Reading a minibinder's interface with a DUF86 protein

The target is a DUF86 domain-containing protein from Chloroflexota, possibly one domain of a longer chain. Its binding site is mostly helical, with adjoining loops, and mixes nonpolar patches with charged side chains.

Target sequence: MTSAERIKQRVKHLHERVERLKSFQAYTLEEYLSDFKLRDAVERNFQVAIESCADIAGYLIAEYGLEQPIERRAVFYVLAGADILENDFADMMAQAVSLRNRLVHLYMTIEPAKMYYYLQNDVVHFERFEALTLAALDEAQE

The starting design is a minibinder of 65 residues in three helices: RRRARRLKRAFLRFYRRNAEHYGRLYRKTGNPRAKQRYERFGRSYREAASASDEAFYEFLRSFRQ

Predicted structure:
Amino acid sequence: MTSAERIKQRVKHLHERVERLKSFQAYTLEEYLSDFKLRDAVERNFQVAIESCADIAGYLIAEYGLEQPIERRAVFYVLAGADILENDFADMMAQAVSLRNRLVHLYMTIEPAKMYYYLQNDVVHFERFEALTLAALDEAQE
Amino acid sequence: RRRARRLKRAFLRFYRRNAEHYGRLYRKTGNPRAKQRYERFGRSYREAASASDEAFYEFLRSFRQ
Repeated sequence: MTSAERIKQRVKHLHERVERLKSFQAYTLEEYLSDFKLRDAVERNFQVAIESCADIAGYLIAEYGLEQPIERRAVFYVLAGADILENDFADMMAQAVSLRNRLVHLYMTIEPAKMYYYLQNDVVHFERFEALTLAALDEAQE
Repeated sequence: RRRARRLKRAFLRFYRRNAEHYGRLYRKTGNPRAKQRYERFGRSYREAASASDEAFYEFLRSFRQ
């Protein structure tokens, strides 16, 4: 499987998670707080979306012949150094990796109201990354 | 130039999808934040559609929207 094919496959998975997260935005805070299954679904889909973005970033680094970083979240800073991402957006995406690390740790929790805030406000950043990625792939295929 | 055109095309789709989504969310929930987003994405779509490819590319690099 080529690098471009891997990226397209990951973008498809990312898009599916984003659409699912967007469907959850219709729930109120009260519904979210009272429904542990909904909270688990939101957290899991956020985790997978963040992982997909980091995977895509790693594949883009390879596609552009850039050096892979040691730290996972640094993939976004490598892309910013190559002018593929703007610096403030890269920092935001790197912070999302920190959120993902908290979501998988047994001894760490995220306040449910804060997670609901992320659901309502931050899903758009995954879509922005998706758009940037697809534009980069279309350039390579011309 | 080809990069700028491809980015603009991708972002027009991104803006339209979100305007449609938040418009539906507002109709379903009455959430005023969804209405604000509907209006913002609609405005972003119209502004991007009317901008030159190069002007939009430079605007996009600022990450101010």

All structures and binding changes described here are computational predictions, not experimental observations. Each mutant is compared with the template, meaning the best design so far, and every substitution is in the binder.

1. How does a mutant with glutamate in place of Arg2 and histidine in place of Arg37 stack up against the template? Far behind it in predicted binding. In the template, Arg2 on helix 1 grazes the target's Glu142, while Arg37 on helix 2 hydrogen-bonds to the target's Asn121 and Gln120 backbone. The mutant cannot be placed reliably. Charge repulsion or histidine's shorter reach could be responsible, and this pairing cannot separate them.

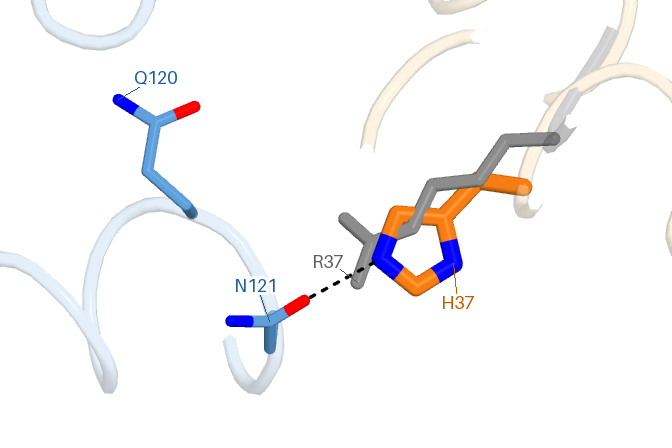
Histidine in place of Arg37 near the target's Gln120 and Asn121, with the old side chain gray, the new one orange and target residues blue. Dashes in these pictures mark polar contacts in a single prediction; a bond that most other predictions lack is treated as absent in the text.

2. Is asparagine in place of Leu60 expected to increase affinity? No, a decrease is expected. Leu60, on helix 3, only brushes the target's Arg128, and asparagine makes no lasting contact. A small polar side chain probably offers less useful packing surface here than leucine does.

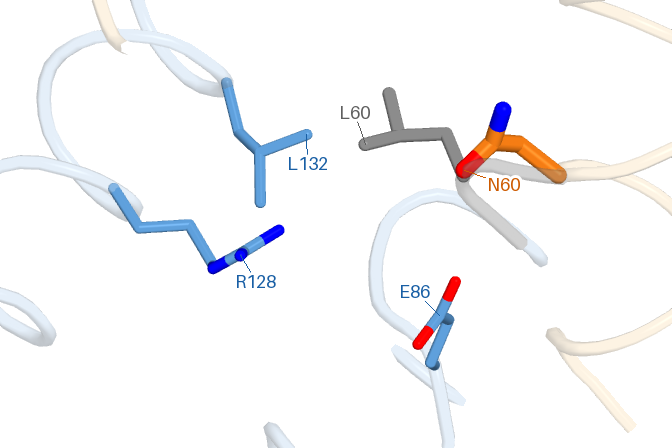
Asparagine in place of Leu60, with the target's Glu86, Arg128 and Leu132.

3. Should we expect histidine in place of Asn18, together with methionine in place of Phe41, to leave binding intact or change it? The prediction is a large change for the worse. Asn18 on helix 1 hydrogen-bonds to the target's Glu127, and Phe41 on helix 2 rests against the target's Val124. No dependable binding arrangement emerges for the mutant. Disturbing either the hydrogen bond or the aromatic packing might account for this.

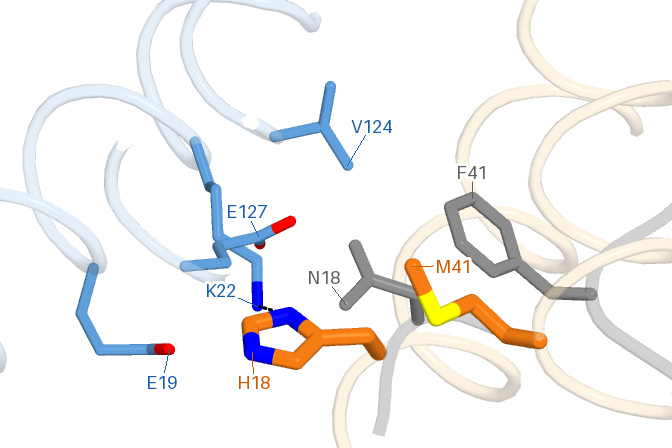
Histidine in place of Asn18 and methionine in place of Phe41, with the target's Glu19, Lys22, Val124 and Glu127.

4. Is tryptophan in place of Leu60 a gain-of-affinity substitution? Yes, predicted affinity improves. Where leucine just reaches the target's Arg128, tryptophan packs against the target's Ile84, Leu85, Glu86 and Leu132 and hydrogen-bonds to Glu86. Its broad ring, which carries a hydrogen-bond donor, seems to cover a patch that leucine and asparagine are too small to fill. The binder's Arg64 also gains a salt bridge to the target's Asp83 and a hydrogen bond to the Ala80 backbone, while the binder's Phe11 loses touch with the target's Ala131. This mutant becomes the template.

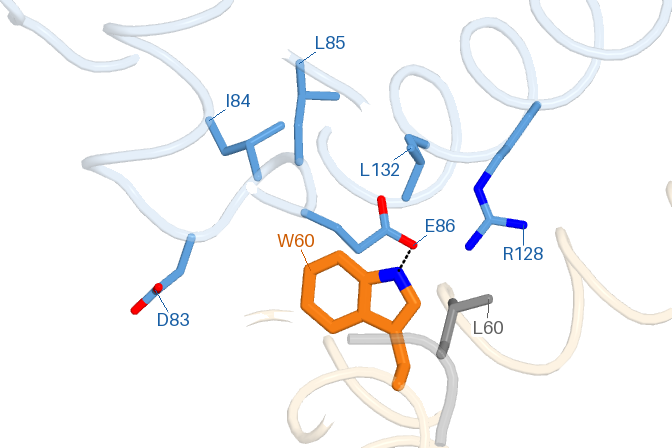
Tryptophan in place of Leu60, with the target's Asp83, Ile84, Leu85, Glu86, Arg128 and Leu132.

5. Would a mutant with valine in place of Leu7 be preferred for engaging the target? No, the template is predicted to bind better. Leu7, on helix 1, lightly touches the target's Leu132 and Ala135. Valine packs on Ala135, and the binder's Arg37 adds contact with the target's Asn121. However, the binder's Trp60 leaves the target's Ile84 and Leu85, and Arg3 loses its hydrogen bond to the target's Asp83 backbone. The shorter, branched side chain may shift how the binder sits against that loop.

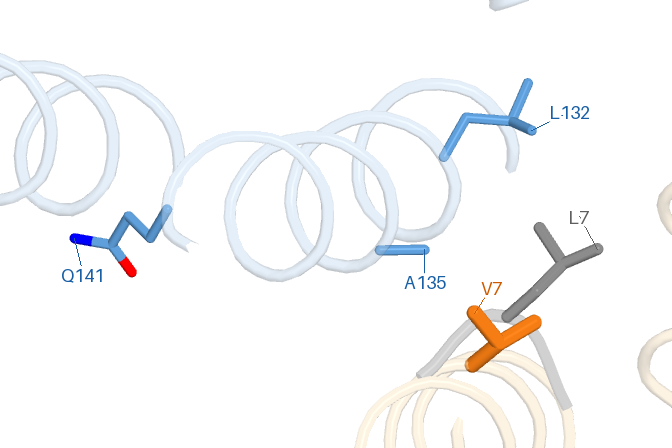
Valine in place of Leu7, with the target's Leu132, Ala135 and Gln141.

6. How does a mutant with alanine in place of Gln65 compare with the template? Roughly level in computed binding. This is the binder's last residue, beyond helix 3, and neither side chain keeps in contact with the target, so trimming it appears to cost little. The template keeps glutamine.

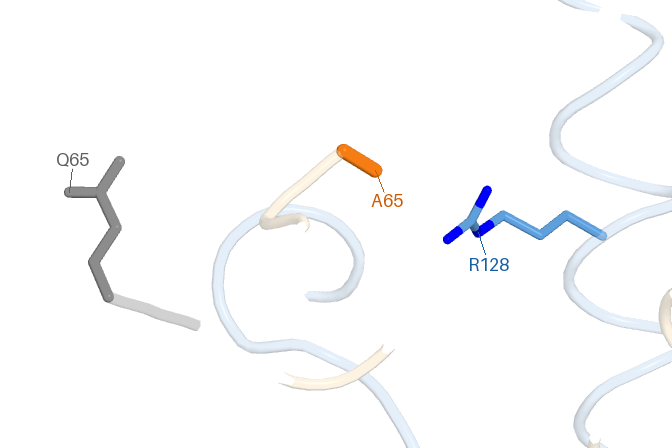
Alanine in place of Gln65 near the target's Arg128, with the old binder laid onto the new pose.

7. Is glutamate in place of Arg2, on its own, expected to increase affinity? No, a large decrease is expected. Arg2 has no persistent target contact in this template, yet the mutant has no well-defined position on the target. Direct contacts do not explain this, but repulsion from the target's acidic Asp138, Glu139 and Glu142 could. This substitution may therefore have been enough to set back the first mutant, leaving the effect of histidine at position 37 unknown.

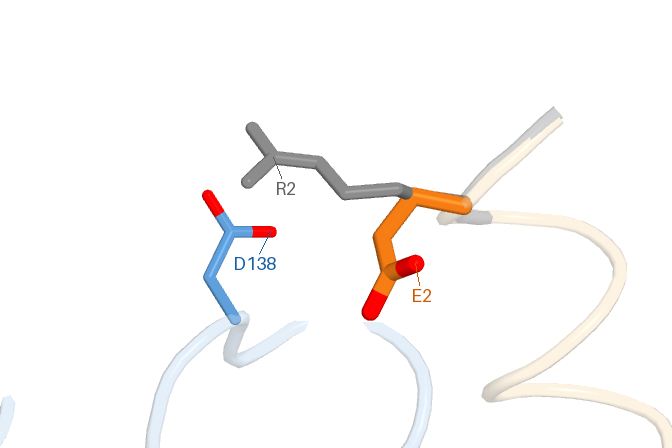
Glutamate in place of Arg2 near the target's Asp138, with the mutant laid onto the earlier design's pose.

8. Should we expect asparagine in place of Arg3 to preserve binding or alter it? It is predicted to alter it, much for the worse. From the start of helix 1, Arg3 hydrogen-bonds to the backbone of the target's Asp83. With asparagine, the complex is too uncertain to describe. The shorter side chain probably cannot span the gap, and it also removes a positive charge from an acidic neighborhood.

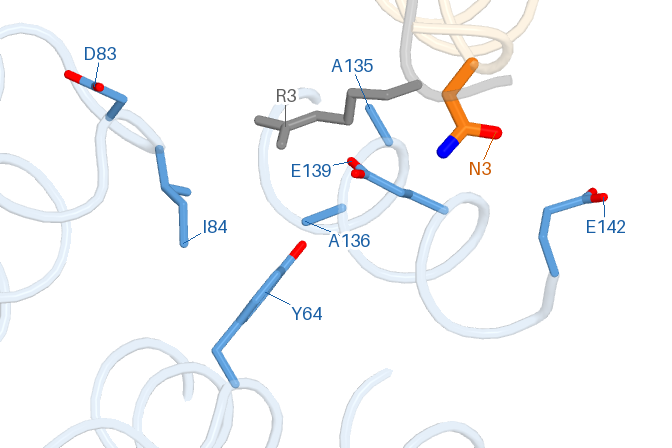
Asparagine in place of Arg3, with the target's Tyr64, Asp83, Ile84, Ala135, Ala136, Glu139 and Glu142.

9. Does leucine in place of Phe11, combined with tyrosine in place of Asn18, bring a gain of affinity? No, predicted affinity falls sharply. In helix 1 of the template, Phe11 lies against the target's Arg128 and Leu132, and Asn18 hydrogen-bonds to the target's Glu127. The mutant finds no convincing fit. Leucine may underfill one spot or tyrosine crowd the other, but neither can be singled out.

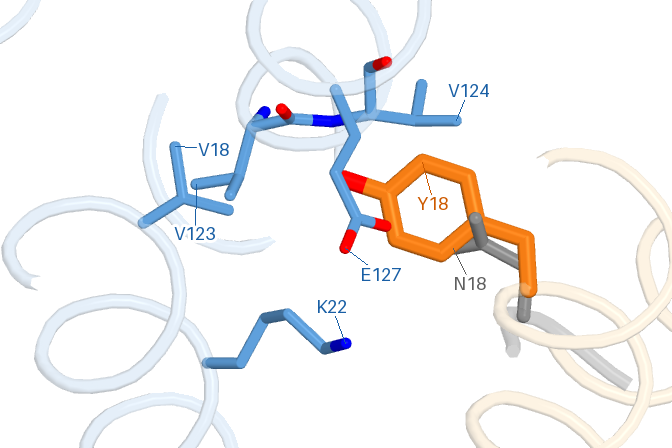
Tyrosine in place of Asn18, with the target's Val18, Lys22, Val123, Val124 and Glu127.

10. Would a mutant with valine in place of Arg13 be favored over the template? Yes, it is predicted to bind better. Arg13, on helix 1, skims the target's Leu134, and valine makes no stable contact, so any benefit looks indirect. The binder's Arg17 trades its salt bridge with the target's Glu130 for packing on His15, and the binder's Asn18 gains a hydrogen bond to the target's Lys22. Removing a long, charged neighbor may let these residues settle differently. Val13 is carried forward.

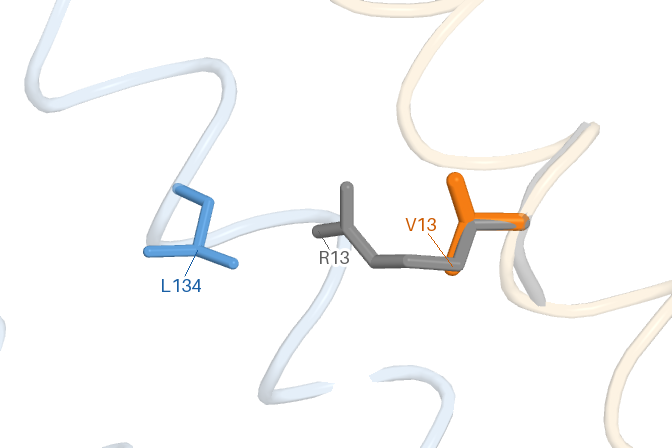
Valine in place of Arg13, with the target's Leu134.

11. Where does a mutant with lysine in place of Arg61 stand against the template? About level in predicted binding. Arg61, on helix 3, forms a salt bridge with the target's Asp83 in the starting design but by now only grazes it. Lysine keeps the charge and gives up this marginal contact, apparently at little cost. Arginine stays.

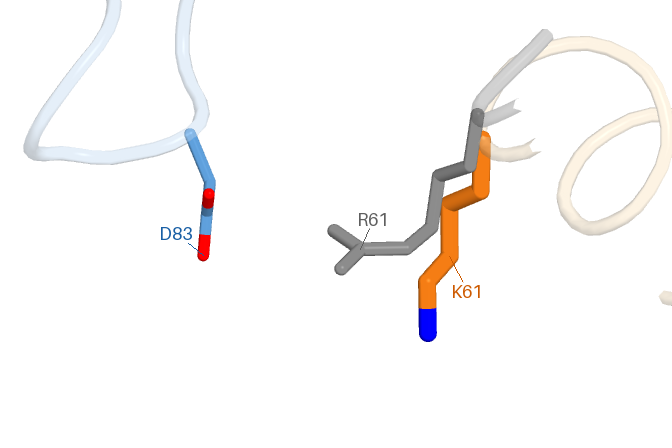
Lysine in place of Arg61, with the target's Asp83.

12. Are lysine in place of Arg17 and tyrosine in place of Lys28 together expected to raise affinity? No, they are expected to lower it. Both sit on helix 1. Arg17 packs on the target's His15, whereas lysine makes only glancing contact with the target's His15, Lys22 and Glu127. Tyrosine rests on the target's Ala26, as Lys28 does. The binder's Asn18 and Arg37 lose their hydrogen bonds to the target's Lys22 and Gln120 respectively, although Arg37 gains packing on Asn121. These losses may explain the decline, but cannot be assigned to either substitution.

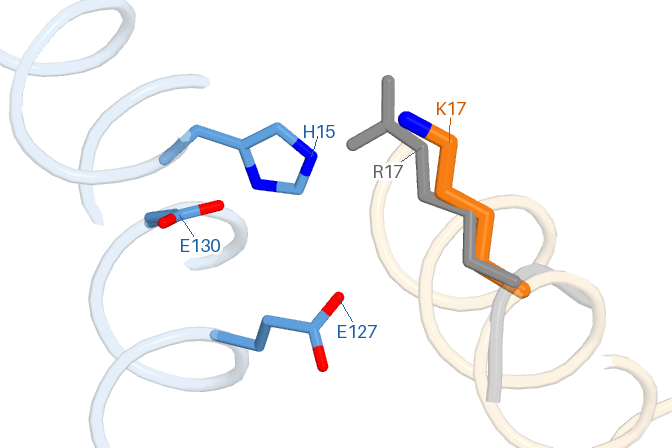
Lysine in place of Arg17, with the target's His15, Glu127 and Glu130.

13. Should we expect glutamine in place of Arg27 to leave binding intact or change it? Leave it intact, according to the prediction. Neither side chain at this helix 1 position engages the target, so its charge seems to matter little. The template is unchanged.

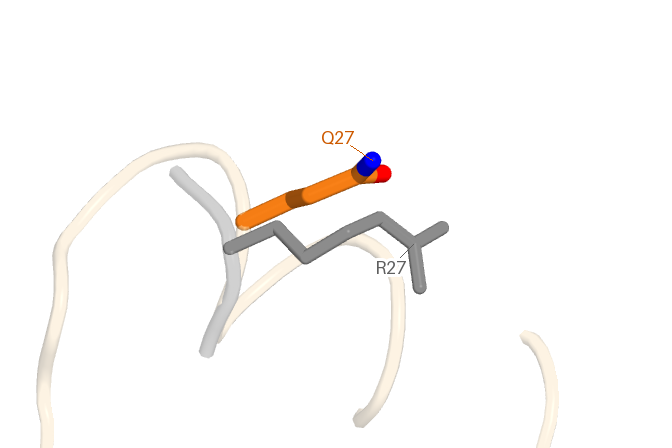
Glutamine in place of Arg27, with no target residue close enough to draw.

14. Is alanine in place of Arg9 a gain-of-affinity substitution? No, computed affinity is essentially the same. Arg9 has no regular contact with the target, nor does alanine, which generally suits a helix and is probably easy to accommodate in helix 1. The template retains arginine.

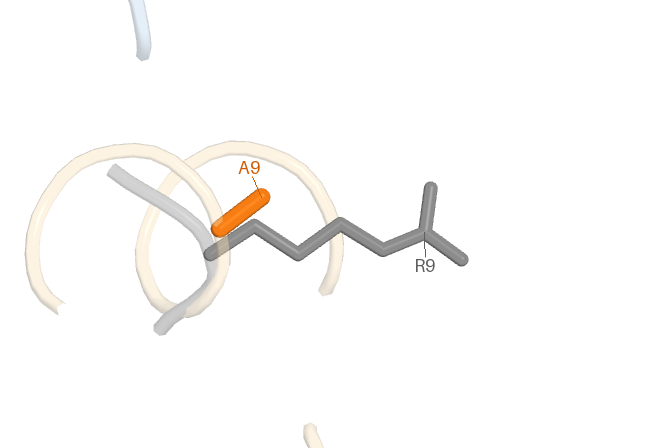
Alanine in place of Arg9, with no target residue near enough to show.

15. Would a mutant with glutamate in place of Asn18 be preferred for engaging the target? No, the template is predicted to bind far better. Asn18 hydrogen-bonds to both the target's Lys22 and its Glu127, as an amide can by accepting and donating. Glutamate would bring a negative charge up to Glu127, and the mutant cannot be positioned with confidence. The histidine and tyrosine mutants also fare badly, consistent with a need for a compact, neutral amide, though both carry a second substitution.

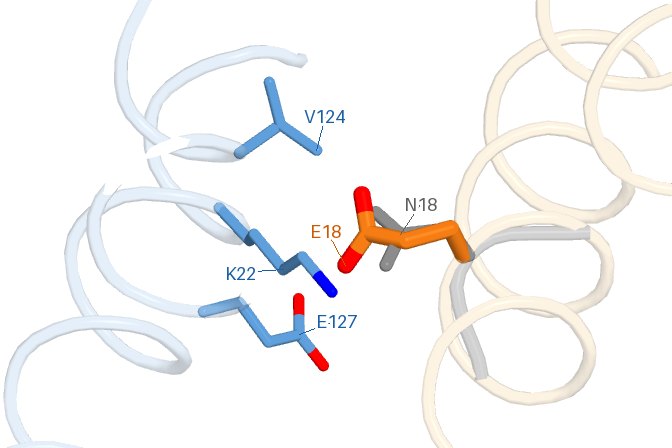
Glutamate in place of Asn18 near the target's Lys22, Val124 and Glu127, with the mutant laid onto the earlier design's pose.

16. How does a mutant with lysine in place of Tyr22 stack up against the template? Far behind it in modelled binding. Tyr22, on helix 1, both packs against and hydrogen-bonds to the target's Gln25. Lysine keeps a hydrogen bond but not the packing. The binder's Arg17 also leaves the target's His15, and Asn18 loses its bond to the target's Lys22. The ring may brace this part of the interface in a way that a flexible, charged chain cannot.

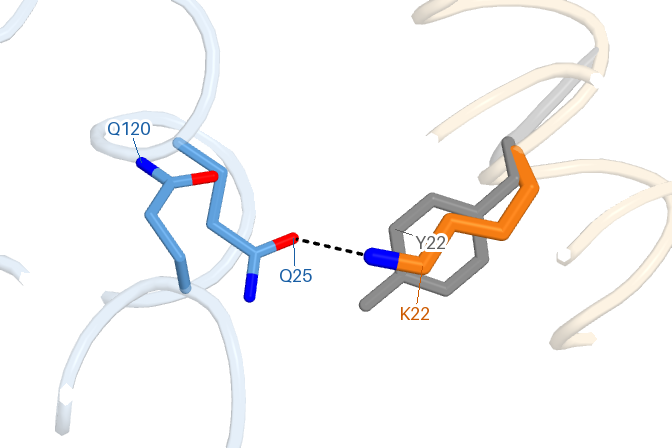
Lysine in place of Tyr22, with the target's Gln25 and Gln120.

17. Are serine in place of Ala10 and glycine in place of Phe63 together expected to increase affinity? Yes, an increase is expected. On helix 1, serine keeps alanine's packing against the target's Ala131 and adds a hydrogen bond to its backbone. On helix 3, Phe63 by now only brushes the target's Asp88, and glycine makes no sustained contact. The binder's Arg6 gains a hydrogen bond to the target's Leu137 backbone, and Phe11 regains the target's Ala131. The added hydrogen bonds are a plausible explanation, but neither substitution is tested alone. Both are kept.

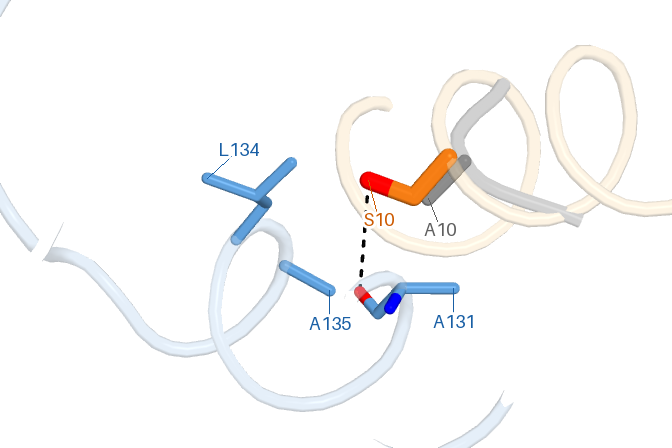
Serine in place of Ala10, with the target's Ala131, Leu134 and Ala135.

This last mutant is the best overall. It carries Ser10, Val13, Trp60 and Gly63, has a confidently modelled interface, and is predicted to bind far better than the starting design.

Final sequence: RRRARRLKRSFLVFYRRNAEHYGRLYRKTGNPRAKQRYERFGRSYREAASASDEAFYEFWRSGRQ

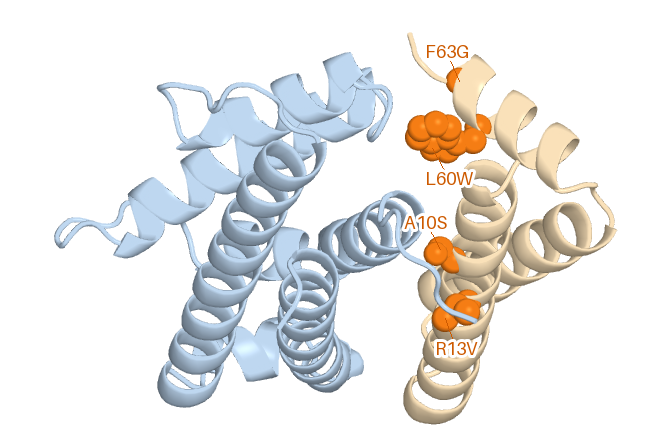
The whole final complex, with the target pale blue, the binder pale orange and side chains that differ from the start as orange spheres.

The predictions favor a binder whose first helix carries most of the interface. Leu7, Phe11 and Phe14 lay nonpolar side chains along the target's helix from Val124 to Ala135, where small Ser10 also fits. Further along, they favor a neutral amide at position 18 between the target's Lys22 and Glu127, and an aromatic ring at position 22 beside the target's Gln25. Near the acidic end of the site, they favor arginine at positions 2 and 3.

On helix 3, the preference is for a large aromatic residue, Trp60, against the target's Ile84 to Glu86 loop and Leu132. Helix 2 contributes Arg37 at the target's Gln120 and Asn121, and Phe41 at Val124, though neither is varied alone. Binder positions 9, 27, 61 and 65 tolerate the substitutions tried, and position 13 does better with valine than arginine. The predictions argue against glutamate at positions 2 and 18, shorter side chains at 3 and 7, lysine at 22, and a small polar residue at 60.